# Side-chain changes in an antibody Fv at an acidic, strand-rich face of hydroxyisourate hydrolase

The target is hydroxyisourate hydrolase, an enzyme of urate breakdown, and the binder is an antibody Fv made of a heavy chain (HC) and a light chain (LC). The site is a chemical puzzle. Its strands and loops are crowded with glutamate and aspartate, broken by two arginines and by a small neutral patch of threonine, alanine and glycine. A binder has to answer the negative charge, keep its own acids away from it, and still bury some apolar surface. The structures and the outcomes alike are computed, not measured: the effects on binding are plausible, but they are only predictions.

Target sequence: MSAGLTTHVLDTSQEGPASGVEVTLQRVDRSGETETLTAGTTNDDGRLDEPLLGPDEMESGTYQLVFDVGRYYRDGPGGSSFLETVPVRFVIDEPDEQYHVPLLLSPGGYTTYRGS

Starting Fv, the first template: VH: QVQLQQSDAELVKPGASVKISCKASGYSFTDFPMHWAKQKPEQGLEWIGYIDWDNGKTKYNEKFKGKATLTADKSSSTAYMQLNSLTSEDSAVYFCKRGLLGHWGQGTTLTVSS VL: DIQMTQSPASLSVSVGETVTITCRASENVAKRLAWYQQKQGKSPQLLVYAGYFLEDGVPSRFSGSGSGTQYSLKINSLQSEDFGSYYCQHSGKHRLTFGGGTRLEIK

The two are predicted to dock like this:
Amino acid sequence: MSAGLTTHVLDTSQEGPASGVEVTLQRVDRSGETETLTAGTTNDDGRLDEPLLGPDEMESGTYQLVFDVGRYYRDGPGGSSFLETVPVRFVIDEPDEQYHVPLLLSPGGYTTYRGS
Amino acid sequence: QVQLQQSDAELVKPGASVKISCKASGYSFTDFPMHWAKQKPEQGLEWIGYIDWDNGKTKYNEKFKGKATLTADKSSSTAYMQLNSLTSEDSAVYFCKRGLLGHWGQGTTLTVSS
Amino acid sequence: DIQMTQSPASLSVSVGETVTITCRASENVAKRLAWYQQKQGKSPQLLVYAGYFLEDGVPSRFSGSGSGTQYSLKINSLQSEDFGSYYCQHSGKHRLTFGGGTRLEIK
């Protein structure tokens, strides 16, 4: 598998992908300050059309994905939402590896993990 | 609040060298590389290179290899760019820039005049 | 090395018009493309990143679009404060590449 950073957003209440979720990738410094690197919007499969980091963009460091789930819920089934943003802060320490960081959503919670 | 404060404008003779400084505050500067760019009057921006604060690793645009030398002093939170063998073609405004997006210094005007 | 070709180089327009500026990359830049506005004597200011995401505080009359090698910045209902220079920027492999710029002048 090529190195890179990807995500996948699933909506468990709809039993399928969450389309139209905005995802921002940030680099995080030791003081907690962030720098936005890129962003994307999930497609009909709940994925991004481009990886958040390609193989030649991978570096060791602390990163954060920010998922704008509040807008997704307001535009979709519920019309309002308990969750607004979901920050997922993680470390890349093996930049030659693939990192897949999916988000499983429900109205009242979420699960994230390092997938494959 | 991220701030990048550059040194004052310089007027120098051809053949001389100059060292432009960029003092960083409001963030952990060793976590983000410092980029430098050149802008000639009424012309576009050119990327010069970057320096990684922590390990001193640099990368240069080929056009500026031998012209520019990037260094950093962690104790003073200051990045430096030295320009050598100055000619009138080096007259420009030079910017420092944190990371890939946003956060620019105010610019340092260099005038090379005989 | 990636080359960025920006057009037009200059444009003379009136307040209220719609303007489109384009940026063509020599290879696929995977939406690692940003747009900056620069007022005379000032530092560049970020308008758009990742091809189409608007930076906080930027008016909604600005929009970015495109993918692959072709990107555009559109300004709807141009305002007097929009005059200045515009640059596209690609960021990848730890280097930055700028387009040649577009000078937007009042007619």

Residues are numbered sequentially along each chain. Those without an HC or LC label belong to the target.

## The starting interface

In the heavy chain, HC Asp31 forms a salt bridge with Arg30 but also lies close to the like-charged Asp29. HC Phe32 packs against Arg27, Asp29 and Glu35, and the backbone of HC Leu100 hydrogen-bonds to Glu35. In the light chain, LC Arg32 pairs with Glu57 and LC Lys93 with Asp56, while LC Tyr52 hydrogen-bonds to Thr41. LC Phe53 covers Glu22, Ala39 and Gly40.

## LC H94Y

LC His94, in CDR-L3, hydrogen-bonds to Glu59 and packs against it. The change puts a larger, phenolic ring there. Predicted affinity is far lower, and the template stays as it is. The model finds no placement of this mutant that it can trust, so there are no new contacts to read and the cause stays open.

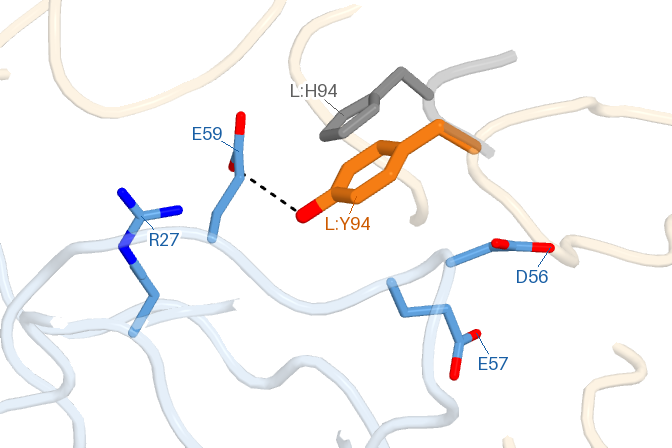
Close-up of LC H94Y with target residues Arg27, Asp56, Glu57 and Glu59; the old side chain is gray, the new one orange and the target blue. Throughout, dashed lines are the polar contacts of just the one model drawn; the text follows the consensus of the predictions, so the two can differ.

## LC K31N

LC Lys31 lies in CDR-L1 and has no lasting contact with the target. Asparagine is shorter and uncharged. The mutant is superior by the score and becomes the template. Yet LC Asn31 only grazes Thr38, and losing a positive charge beside an acidic surface is not an obvious benefit. The contacts do not explain this predicted gain.

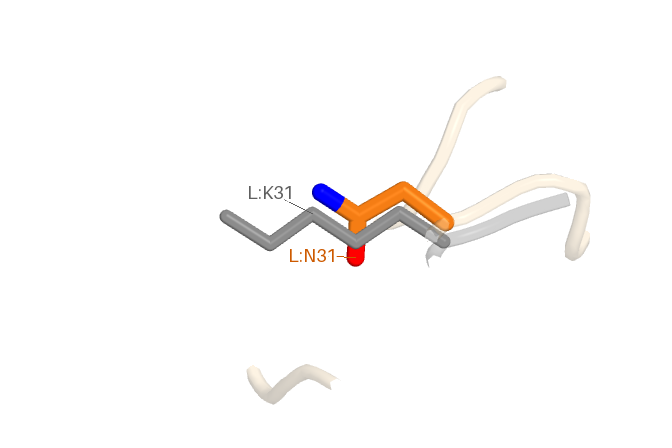
Close-up of LC K31N, where no target residue is close enough to be drawn.

## HC F29Y/R98I

HC Phe29, in CDR-H1, makes no steady contact with the target, and HC Arg98, in CDR-H3, lightly touches Thr34. One change adds a hydroxyl; the other swaps a positive charge for an apolar side chain. By the model, the double mutant is much less likely to bind, and the template is kept. No dependable pose emerges. Losing a positive charge near an acidic surface may contribute, but the two changes cannot be separated.

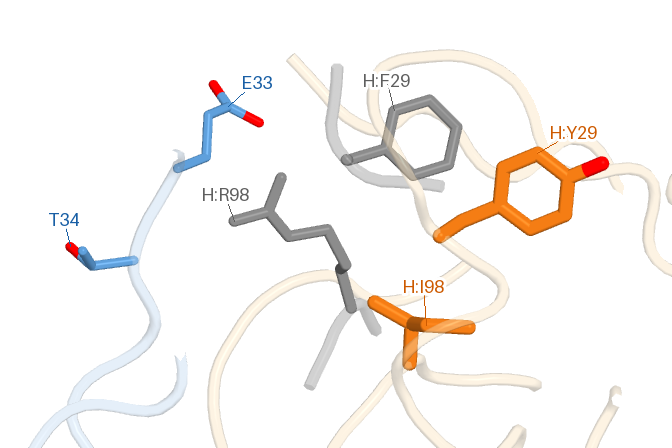
Close-up of HC F29Y/R98I with target residues Glu33 and Thr34.

## LC F53L/H94Y

LC Phe53, in CDR-L2, packs on Glu22, Ala39 and Gly40, while LC His94 hydrogen-bonds to Glu59. Leucine keeps position 53 apolar but removes the ring; tyrosine returns at position 94. The result is a large predicted loss, and the template does not change. Again the model reaches no reliable pose, so neither change can be singled out.

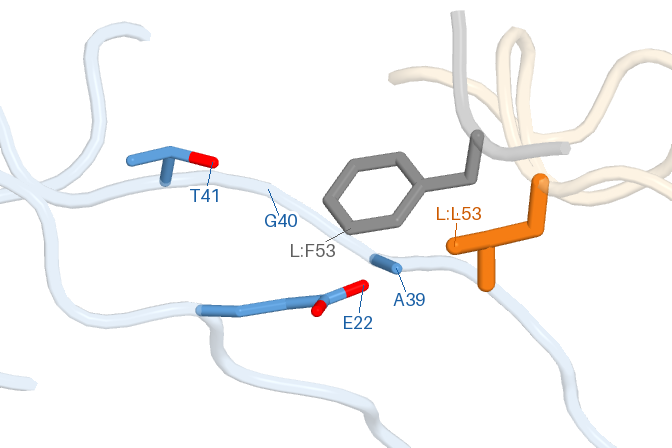
Close-up of LC F53L with target residues Glu22, Ala39, Gly40 and Thr41.

## HC Y27L/LC H94Y

HC Tyr27, in CDR-H1, only brushes Glu33, and LC His94 still hydrogen-bonds to Glu59. Here LC H94Y is paired with a smaller, fully apolar side chain on the heavy chain. Predicted affinity is higher, and the double mutant becomes the template.

HC Leu27 now packs on Arg30, as does its neighbor HC Ser28. LC Tyr94 rests against Glu57 and Glu59 and hydrogen-bonds to the backbone of Glu57. HC Asp31 is no longer close to Asp29, which probably eases a repulsion. The gain belongs to the pair, since neither change is tested alone on this template.

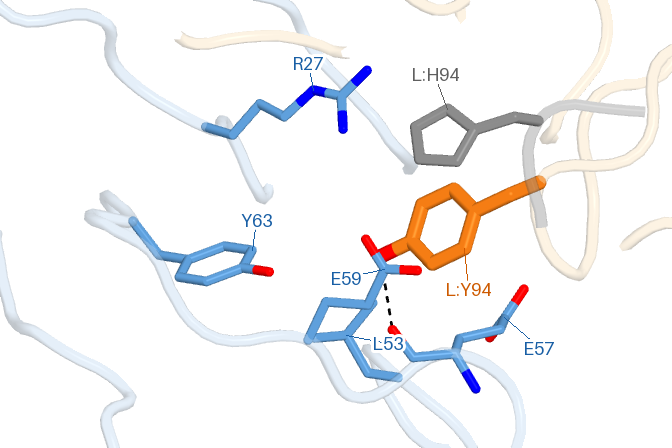
Close-up of LC H94Y with target residues Arg27, Leu53, Glu57, Glu59 and Tyr63.

## LC F53N

LC Phe53 packs on Glu22 and Ala39. Asparagine is smaller and polar. This mutant is far inferior by the score, so the template stands. No trustworthy pose is found; a likely reason is that asparagine cannot replace the apolar bulk of the ring.

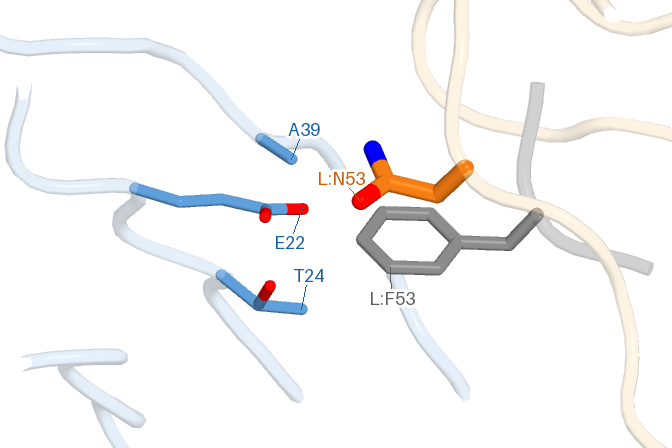
Close-up of LC F53N with target residues Glu22, Thr24 and Ala39.

## HC L101H/LC A30L

HC Leu101, in CDR-H3, packs on Glu35 and hydrogen-bonds to it through its backbone. LC Ala30, in CDR-L1, makes a backbone hydrogen bond to Thr38. The changes bring in a polar ring and a larger apolar side chain. Predicted affinity is essentially unchanged, and the template is retained.

Both residues keep their old contacts. HC His101 adds a hydrogen bond to the backbone of Thr36, and LC Leu30 packs on Glu50. Elsewhere, HC Leu27 leaves Arg30, LC Asn28 loses its hydrogen bond to Glu50, and LC Phe53 leaves Glu22. Gains and losses may roughly cancel.

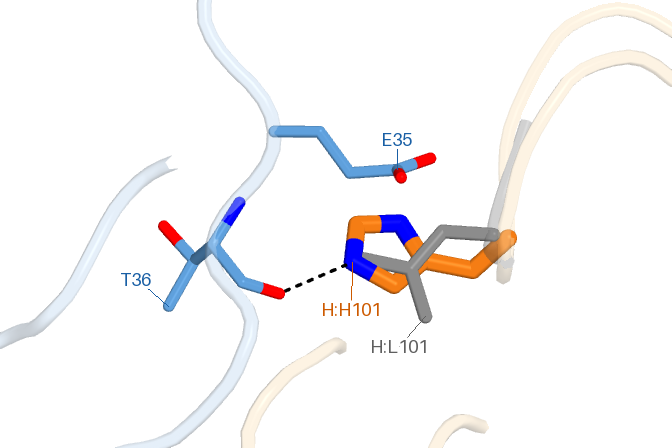
Close-up of HC L101H with target residues Glu35 and Thr36.

## LC F53L

Here leucine replaces LC Phe53 on its own, against the same packing on Glu22 and Ala39. By the model, the mutant is much less likely to bind, and the template is unchanged. This time there is a pose to read: LC Leu53 makes only slight contact with Ala39. HC Leu27 and HC Ser28 also come away from Arg30, and HC Asp31 moves close to Asp29 and Glu33. Leucine is apolar too, so the smaller size and missing ring are the likely fault.

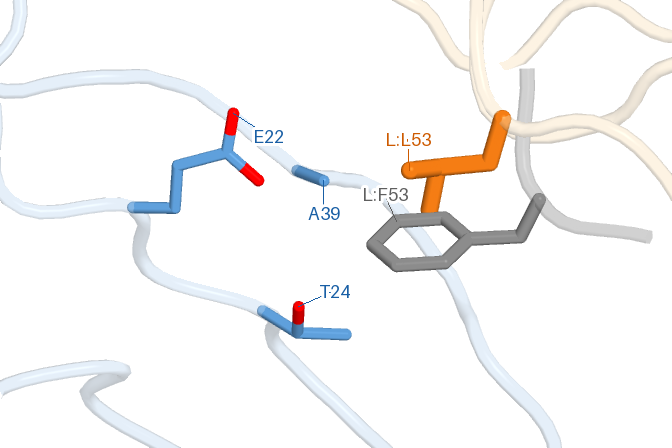
Close-up of LC F53L with target residues Glu22, Thr24 and Ala39.

## LC G92R/K93G

These neighbors sit in CDR-L3. LC Gly92 barely meets Glu57, whereas LC Lys93 forms a salt bridge with Asp56, packs on Asp56 and Glu57, and hydrogen-bonds to Glu57 through its backbone. Together the changes move the positive charge along by one position. The double mutant is superior by the score and becomes the template.

LC Arg92 forms a salt bridge with Glu50, and LC Gly93 keeps the backbone hydrogen bond to Glu57. HC Tyr50 also gains a hydrogen bond to Glu59, though HC Asp52 comes near that same acid. The new charge pairing plausibly helps, but the two changes are not separated.

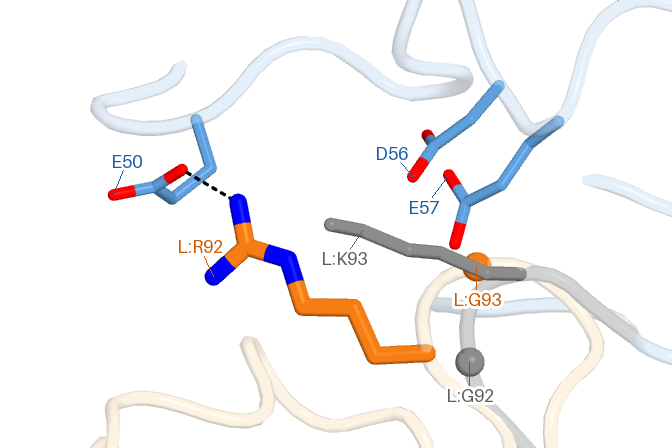
Close-up of LC G92R/K93G with target residues Glu50, Asp56 and Glu57.

## LC Y52F/G93I

LC Tyr52, in CDR-L2, now packs on Glu22 and hydrogen-bonds to it, and LC Gly93 offers its backbone hydrogen bond to Glu57. One change removes a hydroxyl; the other adds a bulky apolar side chain. There is a large predicted loss, and the template holds.

LC Phe52 does little more than graze Thr41, and LC Ile93 packs on Asp56 without the backbone hydrogen bond. HC Leu27 and HC Ser28 both leave Arg30. Losing polar contacts on both sides of the edit is a reasonable explanation, with the shares unknown.

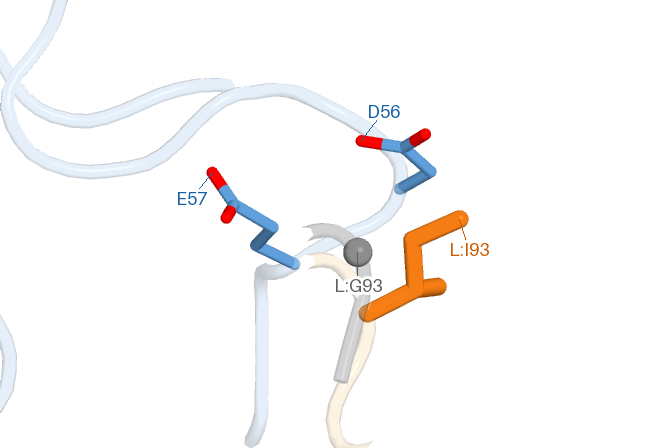
Close-up of LC G93I with target residues Asp56 and Glu57.

## LC G93K/Y94H

This pair restores the starting residues at both positions, now beside LC Arg92. LC Gly93 makes its backbone hydrogen bond to Glu57; LC Tyr94 packs on Glu57 and Glu59 and hydrogen-bonds to the backbone of Glu57. Predicted affinity is lower, and the template remains.

Nothing listed for the old residues disappears. LC Lys93 adds packing on Asp56, though no salt bridge, and LC His94 adds a hydrogen bond to Glu59. The contacts therefore do not account for the loss.

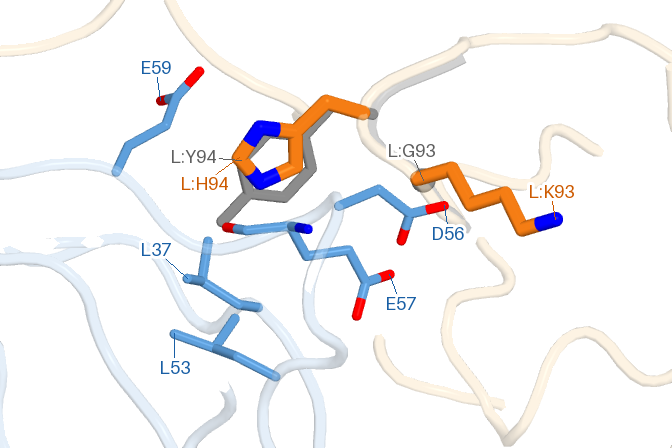
Close-up of LC G93K/Y94H with target residues Leu37, Leu53, Asp56, Glu57 and Glu59.

## HC S28Y

HC Ser28, in CDR-H1, packs on Arg30. Tyrosine offers a much larger, aromatic surface. The score hardly moves, and the template is kept. HC Tyr28 reaches Ser31 as well as Arg30, but HC Leu27 loses its packing on Arg30 and HC Arg98 its packing on Asp29. The added surface may simply be offset by what is given up nearby.

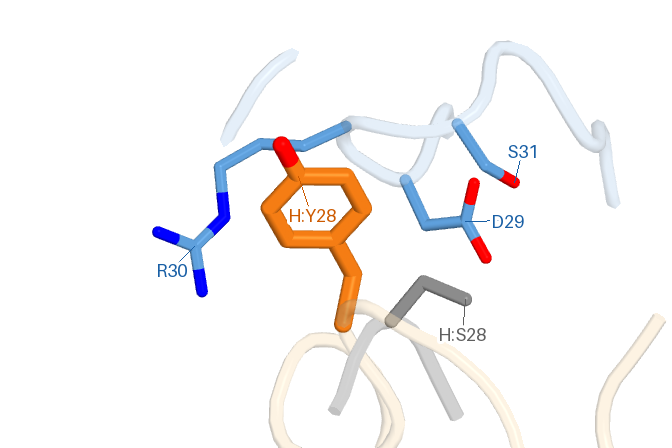
Close-up of HC S28Y with target residues Asp29, Arg30 and Ser31.

## HC L27G

HC Leu27 packs on Arg30, and glycine removes its side chain altogether. The mutant is inferior by the score, leaving the template in place. HC Gly27 has no steady contact with the target, HC Phe32 no longer packs on Val28, and HC Tyr50 loses its hydrogen bond to Glu59. The missing apolar side chain is the likely cause.

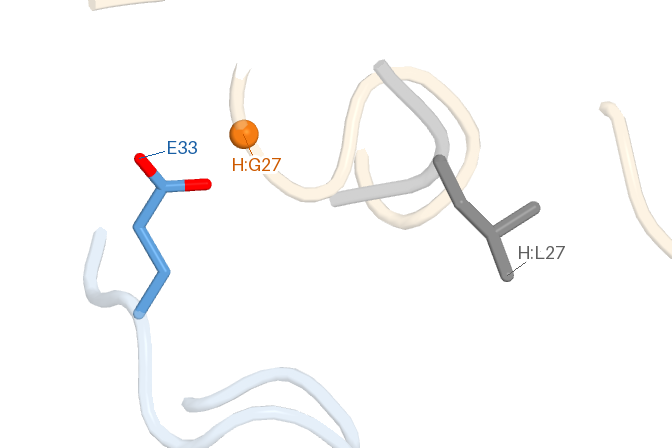
Close-up of HC L27G with target residue Glu33, the old binder laid onto the new pose.

## HC S28N/LC Y52F

HC Ser28 packs on Arg30, while LC Tyr52 packs on Glu22 and hydrogen-bonds to it. The changes enlarge a polar side chain on one chain and remove a hydroxyl on the other. By the model, this mutant is less likely to bind, and the template stays.

HC Asn28 touches both Asp29 and Arg30. LC Phe52 still packs on Glu22, but without the hydrogen bond, a loss that may matter. HC Asp31 also returns to the vicinity of Asp29, so the blame cannot be assigned to one change.

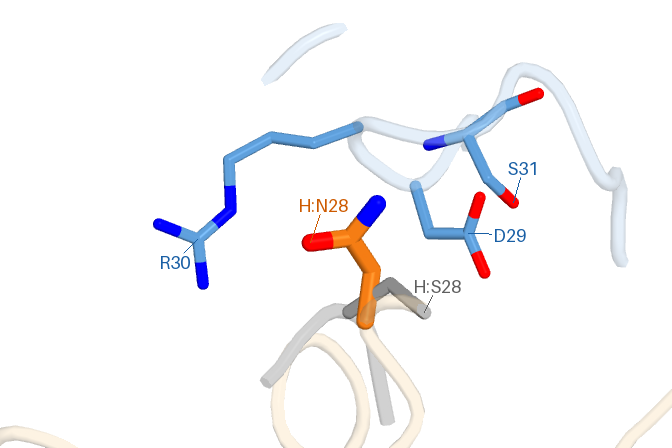
Close-up of HC S28N with target residues Asp29, Arg30 and Ser31.

## HC L100D/LC G93Q

HC Leu100, in CDR-H3, and LC Gly93 make backbone hydrogen bonds to Glu35 and Glu57, respectively. The changes introduce an acid at the first position and a longer polar side chain at the second. The outcome is a predicted loss, and the template is not replaced.

Both backbone hydrogen bonds survive, and LC Gln93 packs on Asp56 and Glu57. But HC Asp100 sets a negative charge near Glu35, a likely penalty, and LC Arg32 loses its contacts with Thr38. The pair is not resolved further.

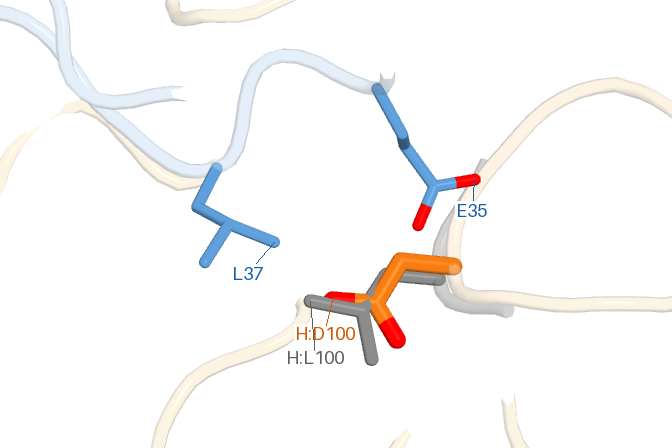
Close-up of HC L100D with target residues Glu35 and Leu37.

## The best design

The best design carries HC Y27L and LC K31N/G92R/K93G/H94Y. Its predicted affinity is far higher than that of the starting Fv, and its modelled interface is confident.

Final sequence: VH: QVQLQQSDAELVKPGASVKISCKASGLSFTDFPMHWAKQKPEQGLEWIGYIDWDNGKTKYNEKFKGKATLTADKSSSTAYMQLNSLTSEDSAVYFCKRGLLGHWGQGTTLTVSS VL: DIQMTQSPASLSVSVGETVTITCRASENVANRLAWYQQKQGKSPQLLVYAGYFLEDGVPSRFSGSGSGTQYSLKINSLQSEDFGSYYCQHSRGYRLTFGGGTRLEIK

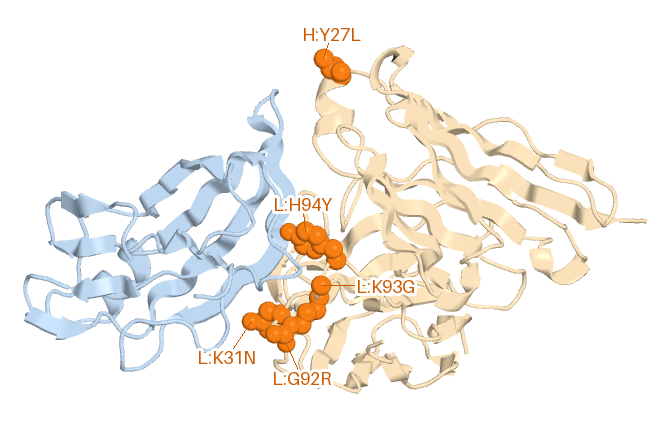
The whole final complex, with the target pale blue, the binder pale orange and the side chains that differ from the start shown as orange spheres.

## What this target wants from a binder

The clearest lesson is at LC 53, on the small neutral patch beside Glu22. The predictions favor phenylalanine there: leucine and asparagine each bring a large predicted loss when tested alone. Next to it, LC Tyr52 is best kept, because both mutants with phenylalanine score worse, though each carries a second change.

Around Arg30, the predictions favor an apolar side chain at HC 27, where leucine beats glycine. HC 28 is more tolerant, with serine and tyrosine about equal. HC Asp31 suits Arg30 but is poorly placed whenever it drifts toward Asp29.

The acidic loops call for well-placed positive charge. LC Arg32 pairs with Glu57, LC Arg92 with Glu50, and HC Arg98 with Asp29 and Glu33. Beside LC Arg92, glycine at LC 93 is favored over lysine, glutamine or isoleucine, although each of those was tried with a partner change. Tyrosine at LC 94 depends on context: it fails in the starting Fv but belongs to the best design. Asparagine at LC 31 is favored over lysine for reasons the contacts do not show.

What to avoid is new negative charge facing the target's acids, as HC Asp100 probably shows near Glu35, and any trade of the LC Phe53 ring for something smaller. More contacts are not a reliable guide either: LC G93K/Y94H adds some and still scores worse.